Biochemist: The target is the heat shock protein HslJ from Sinobacterium, though the sequence shown may be only one domain of it.
Target sequence: MKKILLAALIASTAACSQLNGVTDMMSSDSLVGKWDISSINNEAVNEDSKAYIEFGKDGKVHGNSSCNNFTGGFDIAKMGLDFGPIAGTRKLCDNAANLQETKLLQALPKVSDYGIEDGGLVLKDAEGNTLVKAQRQ
Starting binder, a 67-residue minibinder: EEYYEAPEGLKEEALDYIDQFFEIFGDDDDDVDDDGYYYFWLYSNNKYYYLAVPPDDLSKILFKKVQ
Every structure and every binding effect discussed here is computed, not measured. The first mutant carries Q20N, in helix 1 of the binder, and Y50D, in strand 2. How does it compare with the starting design?

Structural biologist: Predicted affinity falls, so the starting design stays the reference. Binder Q20 lies against target K60 and T71, and its side chain hydrogen-bonds to the backbone of V61. N20 loses that bond and keeps only slight contact with K60 and T71, probably because its side chain is shorter. Y50 rests against target R90, while D50 forms a salt bridge with it. The two changes can't be separated, but the new salt bridge doesn't rescue the pair.

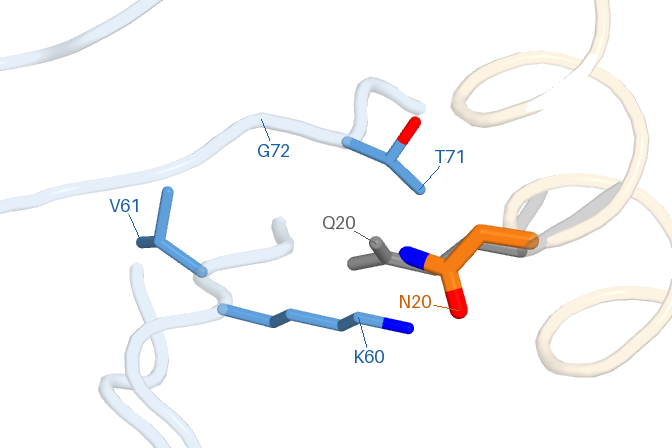
Binder change Q20N near target K60, V61, T71 and G72, with the old side chain in gray, the new one in orange and the target's residues in blue. Only one of the repeated predictions is pictured each time, with dashes for its possible hydrogen bonds; the discussion ignores those that don't recur across predictions.

Biochemist: Next, two helix 1 positions change in the reference: E13S and F25N. What is the result?

Structural biologist: Predicted affinity falls sharply, and the reference is unchanged. E13 sits against target P85, and S13 almost loses that contact. F25 lies against target H62 and N69, whereas N25 reaches only N69. A small polar side chain probably replaces the aromatic ring poorly here, though the drop belongs to the pair.

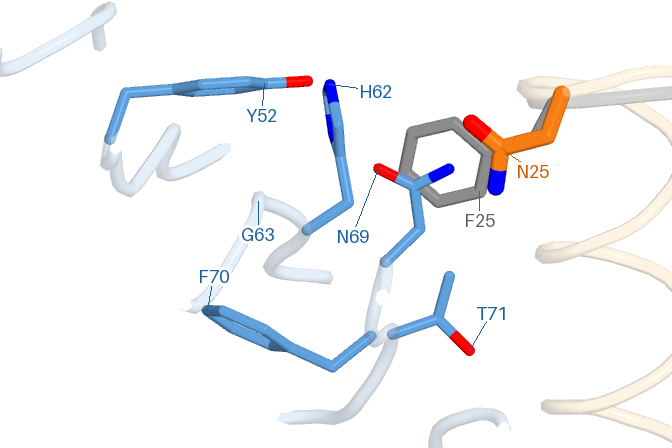
Binder change F25N, with target Y52, H62, G63, N69, F70 and T71.

Biochemist: Now neighbors on helix 1 change together, Q20Y and F21Q. Does the larger residue at 20 balance the polar one at 21?

Structural biologist: Predicted affinity falls, and the reference stands. Y20 still touches target K60 and T71, but its hydrogen bond goes to H62 instead of the V61 backbone. F21 normally contacts N69, F70, T71 and T89. Q21 keeps N69 and T71, adding hydrogen bonds to both, but loses F70 and T89. The likely cost is nonpolar contact, which the added polar bonds don't make up for.

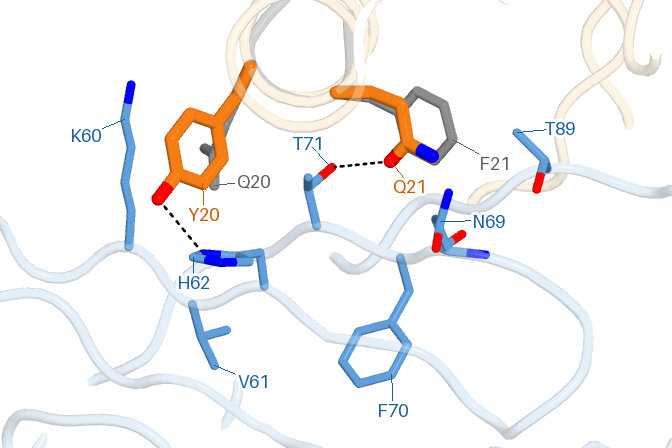
Binder changes F21Q and Q20Y, with target K60, V61, H62, N69, F70, T71 and T89.

Biochemist: The next mutant combines F25V in helix 1 with Y48R in strand 2. How does it fare?

Structural biologist: It shows a large fall in predicted affinity, so the reference holds. V25 contacts target N69 but no longer H62, perhaps because valine is smaller than phenylalanine. At the edge of the interface, Y48 has only a marginal contact with target L105, and R48 has an equally marginal one with Q106. Position 48 changes little in contact, but the pair doesn't show how the loss divides.

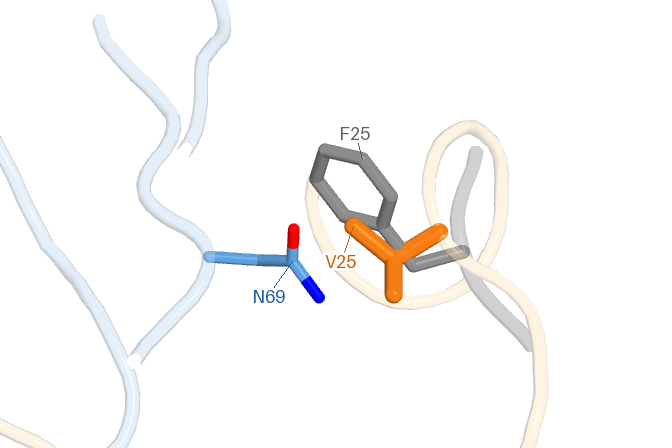
Binder change F25V near target N69, with the old binder laid onto the new pose.

Biochemist: Position 25 changes again, to leucine, alongside Y48W. What do the predictions say?

Structural biologist: Predicted affinity falls, and the reference remains. L25 keeps both of F25's neighbors, target H62 and N69, and W48 gains a real contact with L105. Elsewhere, Q20 trades its bond to the V61 backbone for one to T71, and the backbone hydrogen bond from binder Y17 to T71 disappears. Leucine is nonpolar but not aromatic, which may matter beside H62. The contacts alone don't settle it.

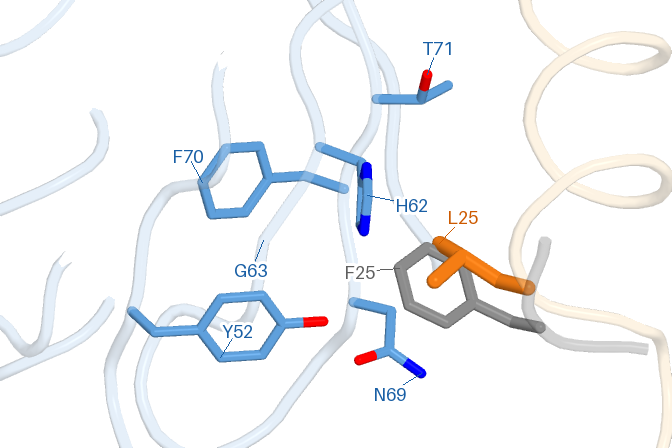
Binder change F25L, with target Y52, H62, G63, N69, F70 and T71.

Biochemist: Consider E13Q in helix 1 with F40I in strand 1. Where does that leave predicted affinity?

Structural biologist: Predicted affinity drops heavily, and the reference is kept. Q13 has little left of E13's contact with target P85. F40 lies against G88 and T89, but I40 touches only T89. Losing the flat aromatic ring beside glycine may contribute, although this pair can't assign the loss to either position.

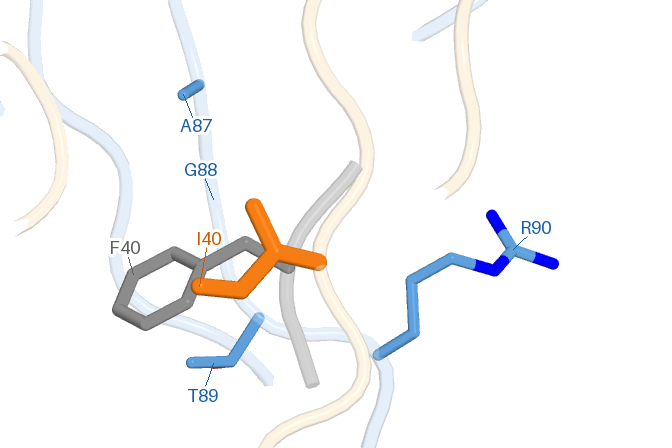
Binder change F40I, with target A87, G88, T89 and R90.

Biochemist: The next mutant removes a hydroxyl in helix 1, Y17F, and also changes Y48M in strand 2. Is the hydroxyl needed?

Structural biologist: Predicted affinity falls, with no change of reference, but that doesn't prove the hydroxyl is needed. Y17 contacts target G72, G73 and P85, and its backbone hydrogen-bonds to T71. F17 gives up that bond and G73 while gaining contact with T71 and A87. M48 has no steady target contact. The lost backbone bond is one possible reason, but Y48M may also contribute.

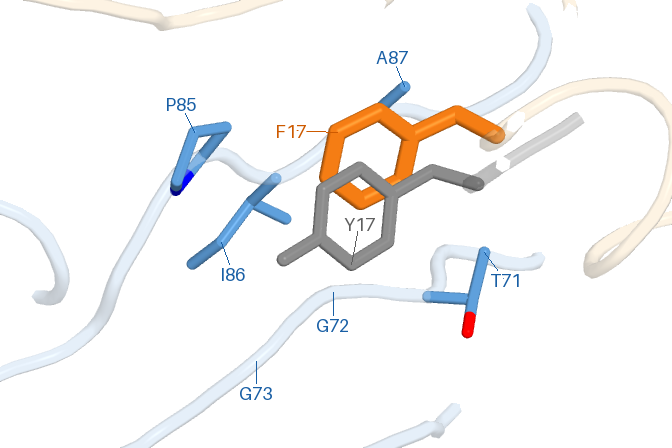
Binder change Y17F, with target T71, G72, G73, P85, I86 and A87.

Biochemist: Two aromatic swaps come next, F40Y in strand 1 and Y50F in strand 2. One adds a hydroxyl and the other removes one. The outcome?

Structural biologist: Predicted affinity falls by a large margin, and the reference stays put. Yet Y40 still rests against target G88 and T89, and F50 still rests against R90. A hydroxyl at position 40 may be poorly tolerated, but the direct contacts at these two sites don't explain so large a loss.

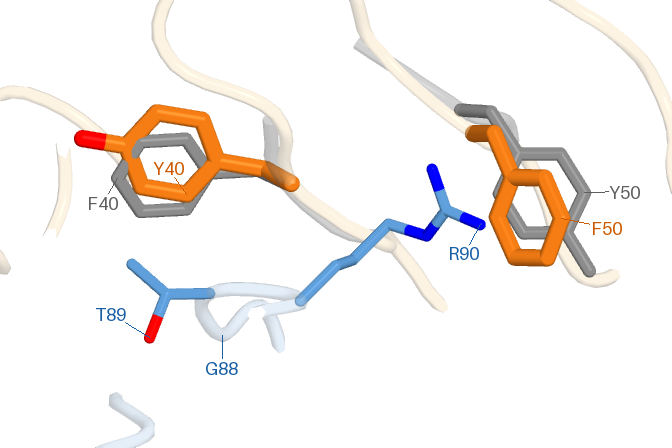
Binder changes F40Y and Y50F, with target G88, T89 and R90.

Biochemist: Leucine now replaces two tyrosines, as Y17L in helix 1 and Y39L in strand 1. How does that compare?

Structural biologist: Predicted affinity rises, and this mutant becomes the reference. L17 keeps the backbone hydrogen bond to target T71 and the contacts with G72 and P85. It gives up G73 but reaches I86 and A87. L39 retains the paired backbone hydrogen bonds with R90, which don't depend on the side chain. A flexible, nonpolar leucine probably suits the patch around I86 and A87, though Y39L may share the credit.

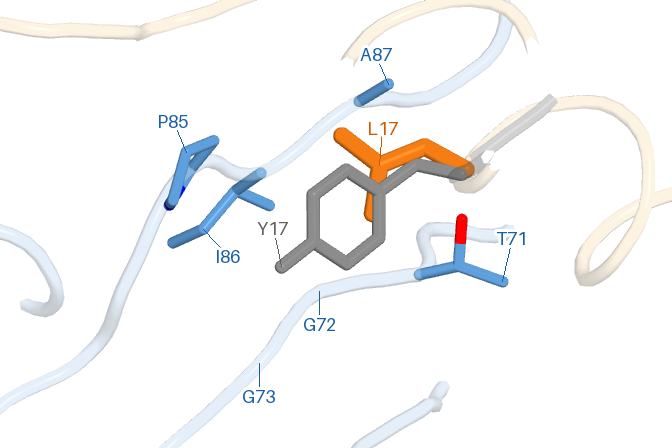
Binder change Y17L, with target T71, G72, G73, P85, I86 and A87.

Biochemist: Starting from that reference, strand 1 takes L39N and W41T. What does replacing the large tryptophan do?

Structural biologist: Predicted affinity rises again, so this mutant is the new reference. W41 touches target I86, A87, G88, R90 and L105, and its side chain hydrogen-bonds to the T89 backbone. T41 keeps only the R90 contact, plus the paired backbone bonds with G88. N39 likewise keeps its backbone pairing with R90. The contact list shrinks, so it doesn't explain the gain. One possibility is that a polar threonine costs less than an exposed tryptophan, but the pair leaves the credit undivided.

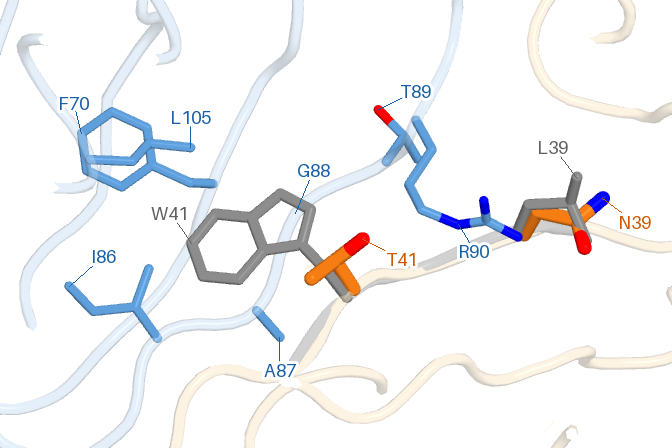
Binder changes W41T and L39N, with target F70, I86, A87, G88, T89, R90 and L105.

Biochemist: On this new background, F25V returns, now paired with F40Y. Does valine at 25 look any different?

Structural biologist: No: predicted affinity falls steeply, and the reference is retained. V25 again contacts target N69 without H62, as it does beside Y48R. Y40 again keeps G88 and T89. Both changes also appear in other mutants that lose heavily, so the smaller residue at 25 and the hydroxyl at 40 are both suspects.

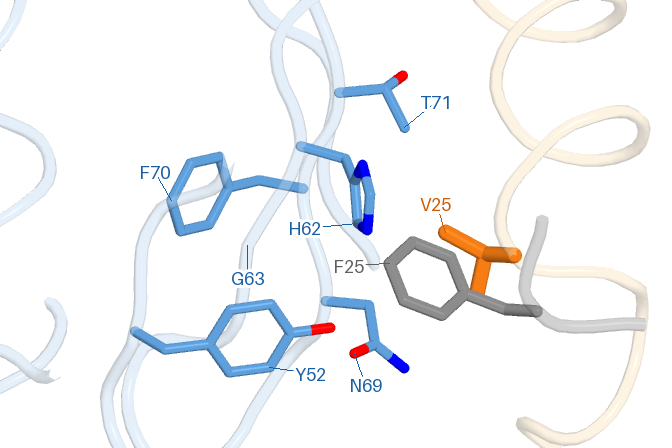
Binder change F25V, with target Y52, H62, G63, N69, F70 and T71.

Biochemist: What about F21L in helix 1 with S44D in strand 1?

Structural biologist: Predicted affinity falls, leaving the reference in place. L21 retains all of F21's neighbors, target N69, F70, T71 and T89, and adds A87 and G88. D44 keeps S44's contact with P85. More contacts accompany a weaker prediction, so the list offers no clear reason. A charge placed beside nonpolar P85 could be part of the cost.

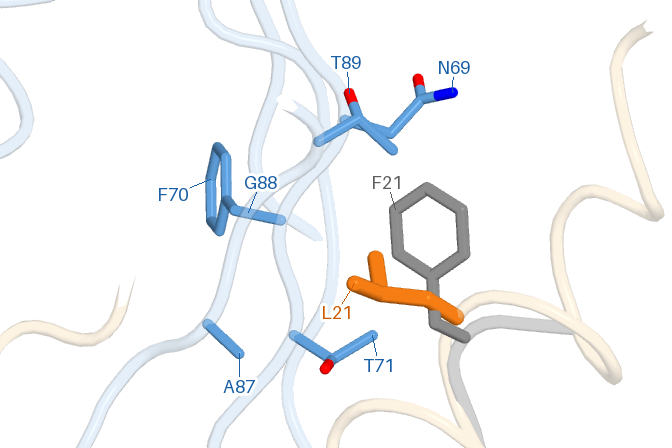
Binder change F21L, with target N69, F70, T71, A87, G88 and T89.

Biochemist: Position 13 becomes nonpolar in the next mutant, E13I, with Q67N at the loop end of the chain. Which way does it go?

Structural biologist: Predicted affinity is essentially unchanged, and the reference carries on. I13 contacts target P85 just as E13 does. Q67 makes only a faint contact with R90, and N67 makes none that lasts. The charge on E13 therefore seems dispensable, provided the residue there still covers P85.

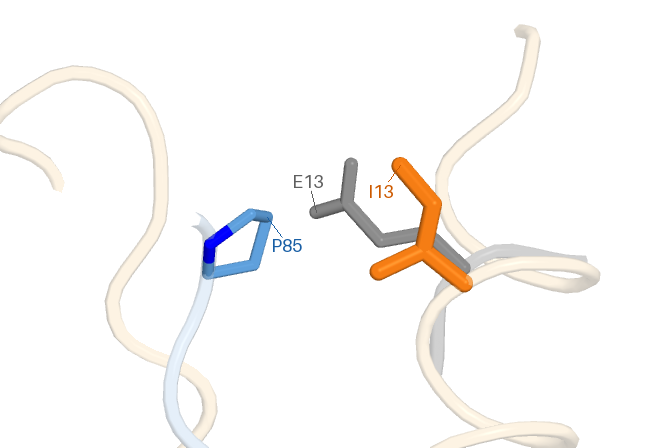
Binder change E13I, with target P85.

Biochemist: Now helix 1 carries F21D and F25Y. How much does a charge at 21 matter?

Structural biologist: The mutant suffers a large loss of predicted affinity, and the reference is unaltered. D21 has no steady contact with the target, so all four of F21's neighbors are abandoned. Y25 keeps N69, gains T71 and a backbone hydrogen bond to N69, but loses H62. A charged side chain is probably a poor substitute in F21's largely nonpolar role, though F25Y may add to the damage.

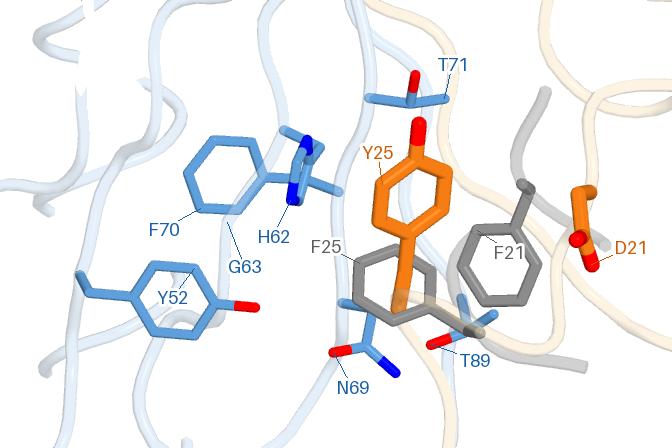
Binder changes F25Y and F21D, with target Y52, H62, G63, N69, F70, T71 and T89.

Biochemist: Q20R in helix 1 comes with N39S in strand 1. Does a positive charge help at 20?

Structural biologist: Predicted affinity holds level, so the reference isn't replaced. R20 forms a salt bridge with target D58 but also sits close to K60, which has the same charge, and it loses T71. Attraction and repulsion may roughly cancel. S39 keeps the backbone pairing with R90 and adds side-chain contact with it, without a visible benefit.

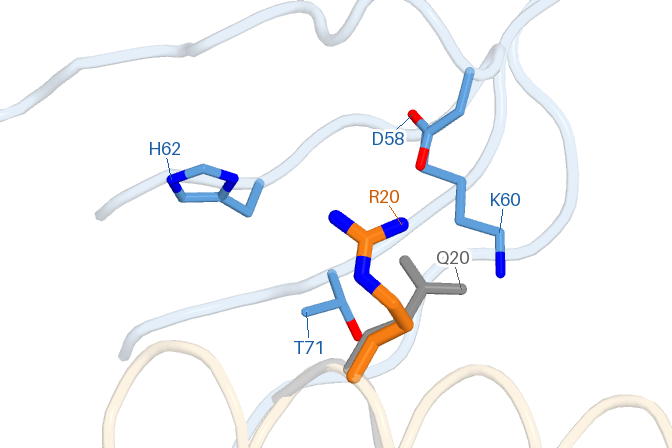
Binder change Q20R near target D58, K60, H62 and T71, with the old binder laid onto the new pose.

Biochemist: Another ring is tried at position 25, F25H, together with Y48M. Is an aromatic residue enough there?

Structural biologist: Apparently not in this pair: predicted affinity falls, and the reference keeps its place. H25 stays against target H62 and N69 and adds a side-chain hydrogen bond to the F70 backbone. M48 loses Y48's faint contact with Q106. Histidine is more polar than phenylalanine, which may offset the extra bond.

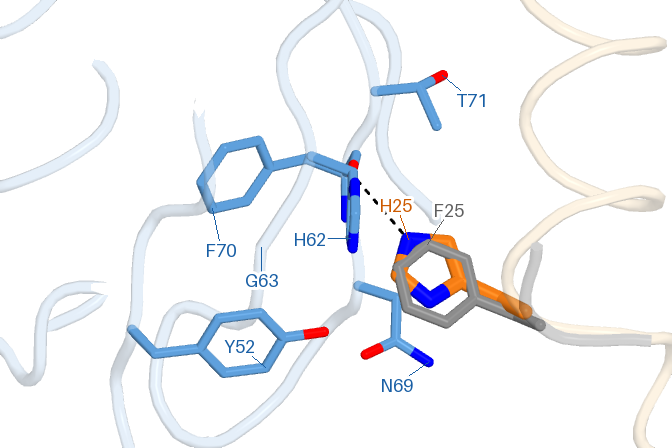
Binder change F25H, with target Y52, H62, G63, N69, F70 and T71.

Biochemist: Which design stands as the overall best?

Structural biologist: The L39N and W41T mutant, built on Y17L. Relative to the start it carries Y17L, Y39N and W41T, and its predicted affinity is higher.
Final binder: EEYYEAPEGLKEEALDLIDQFFEIFGDDDDDVDDDGYYNFTLYSNNKYYYLAVPPDDLSKILFKKVQ

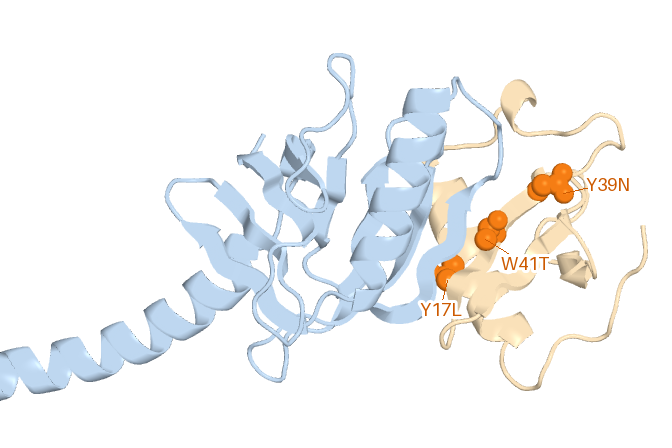
The whole final complex, with the target in pale blue, the binder in pale orange and the side chains that differ from the start as orange spheres.

Biochemist: So what does this target want from a binder?

Structural biologist: The predictions favor a helix 1 with a nonpolar face. Phenylalanine is favored at 25, against target H62 and N69: asparagine, valine, leucine, tyrosine and histidine all appear in weaker mutants, though always with a partner change. Phenylalanine is also favored at 21, near N69, F70, T71 and T89, where aspartate looks especially risky. Leucine looks suitable at 17, beside P85, I86 and A87. Position 13 needs to cover P85, and glutamate or isoleucine can do so. At 20, glutamine or arginine serves, while asparagine and tyrosine come with losses.

In strand 1, the backbone pairing with G88 and R90 persists through side-chain changes, so 39 and 41 can be modest and polar. Phenylalanine is favored at 40, against G88 and T89. The main things to avoid are shrinking or adding polarity at 21, 25 and 40, and assuming that more contacts or a new salt bridge must raise predicted affinity.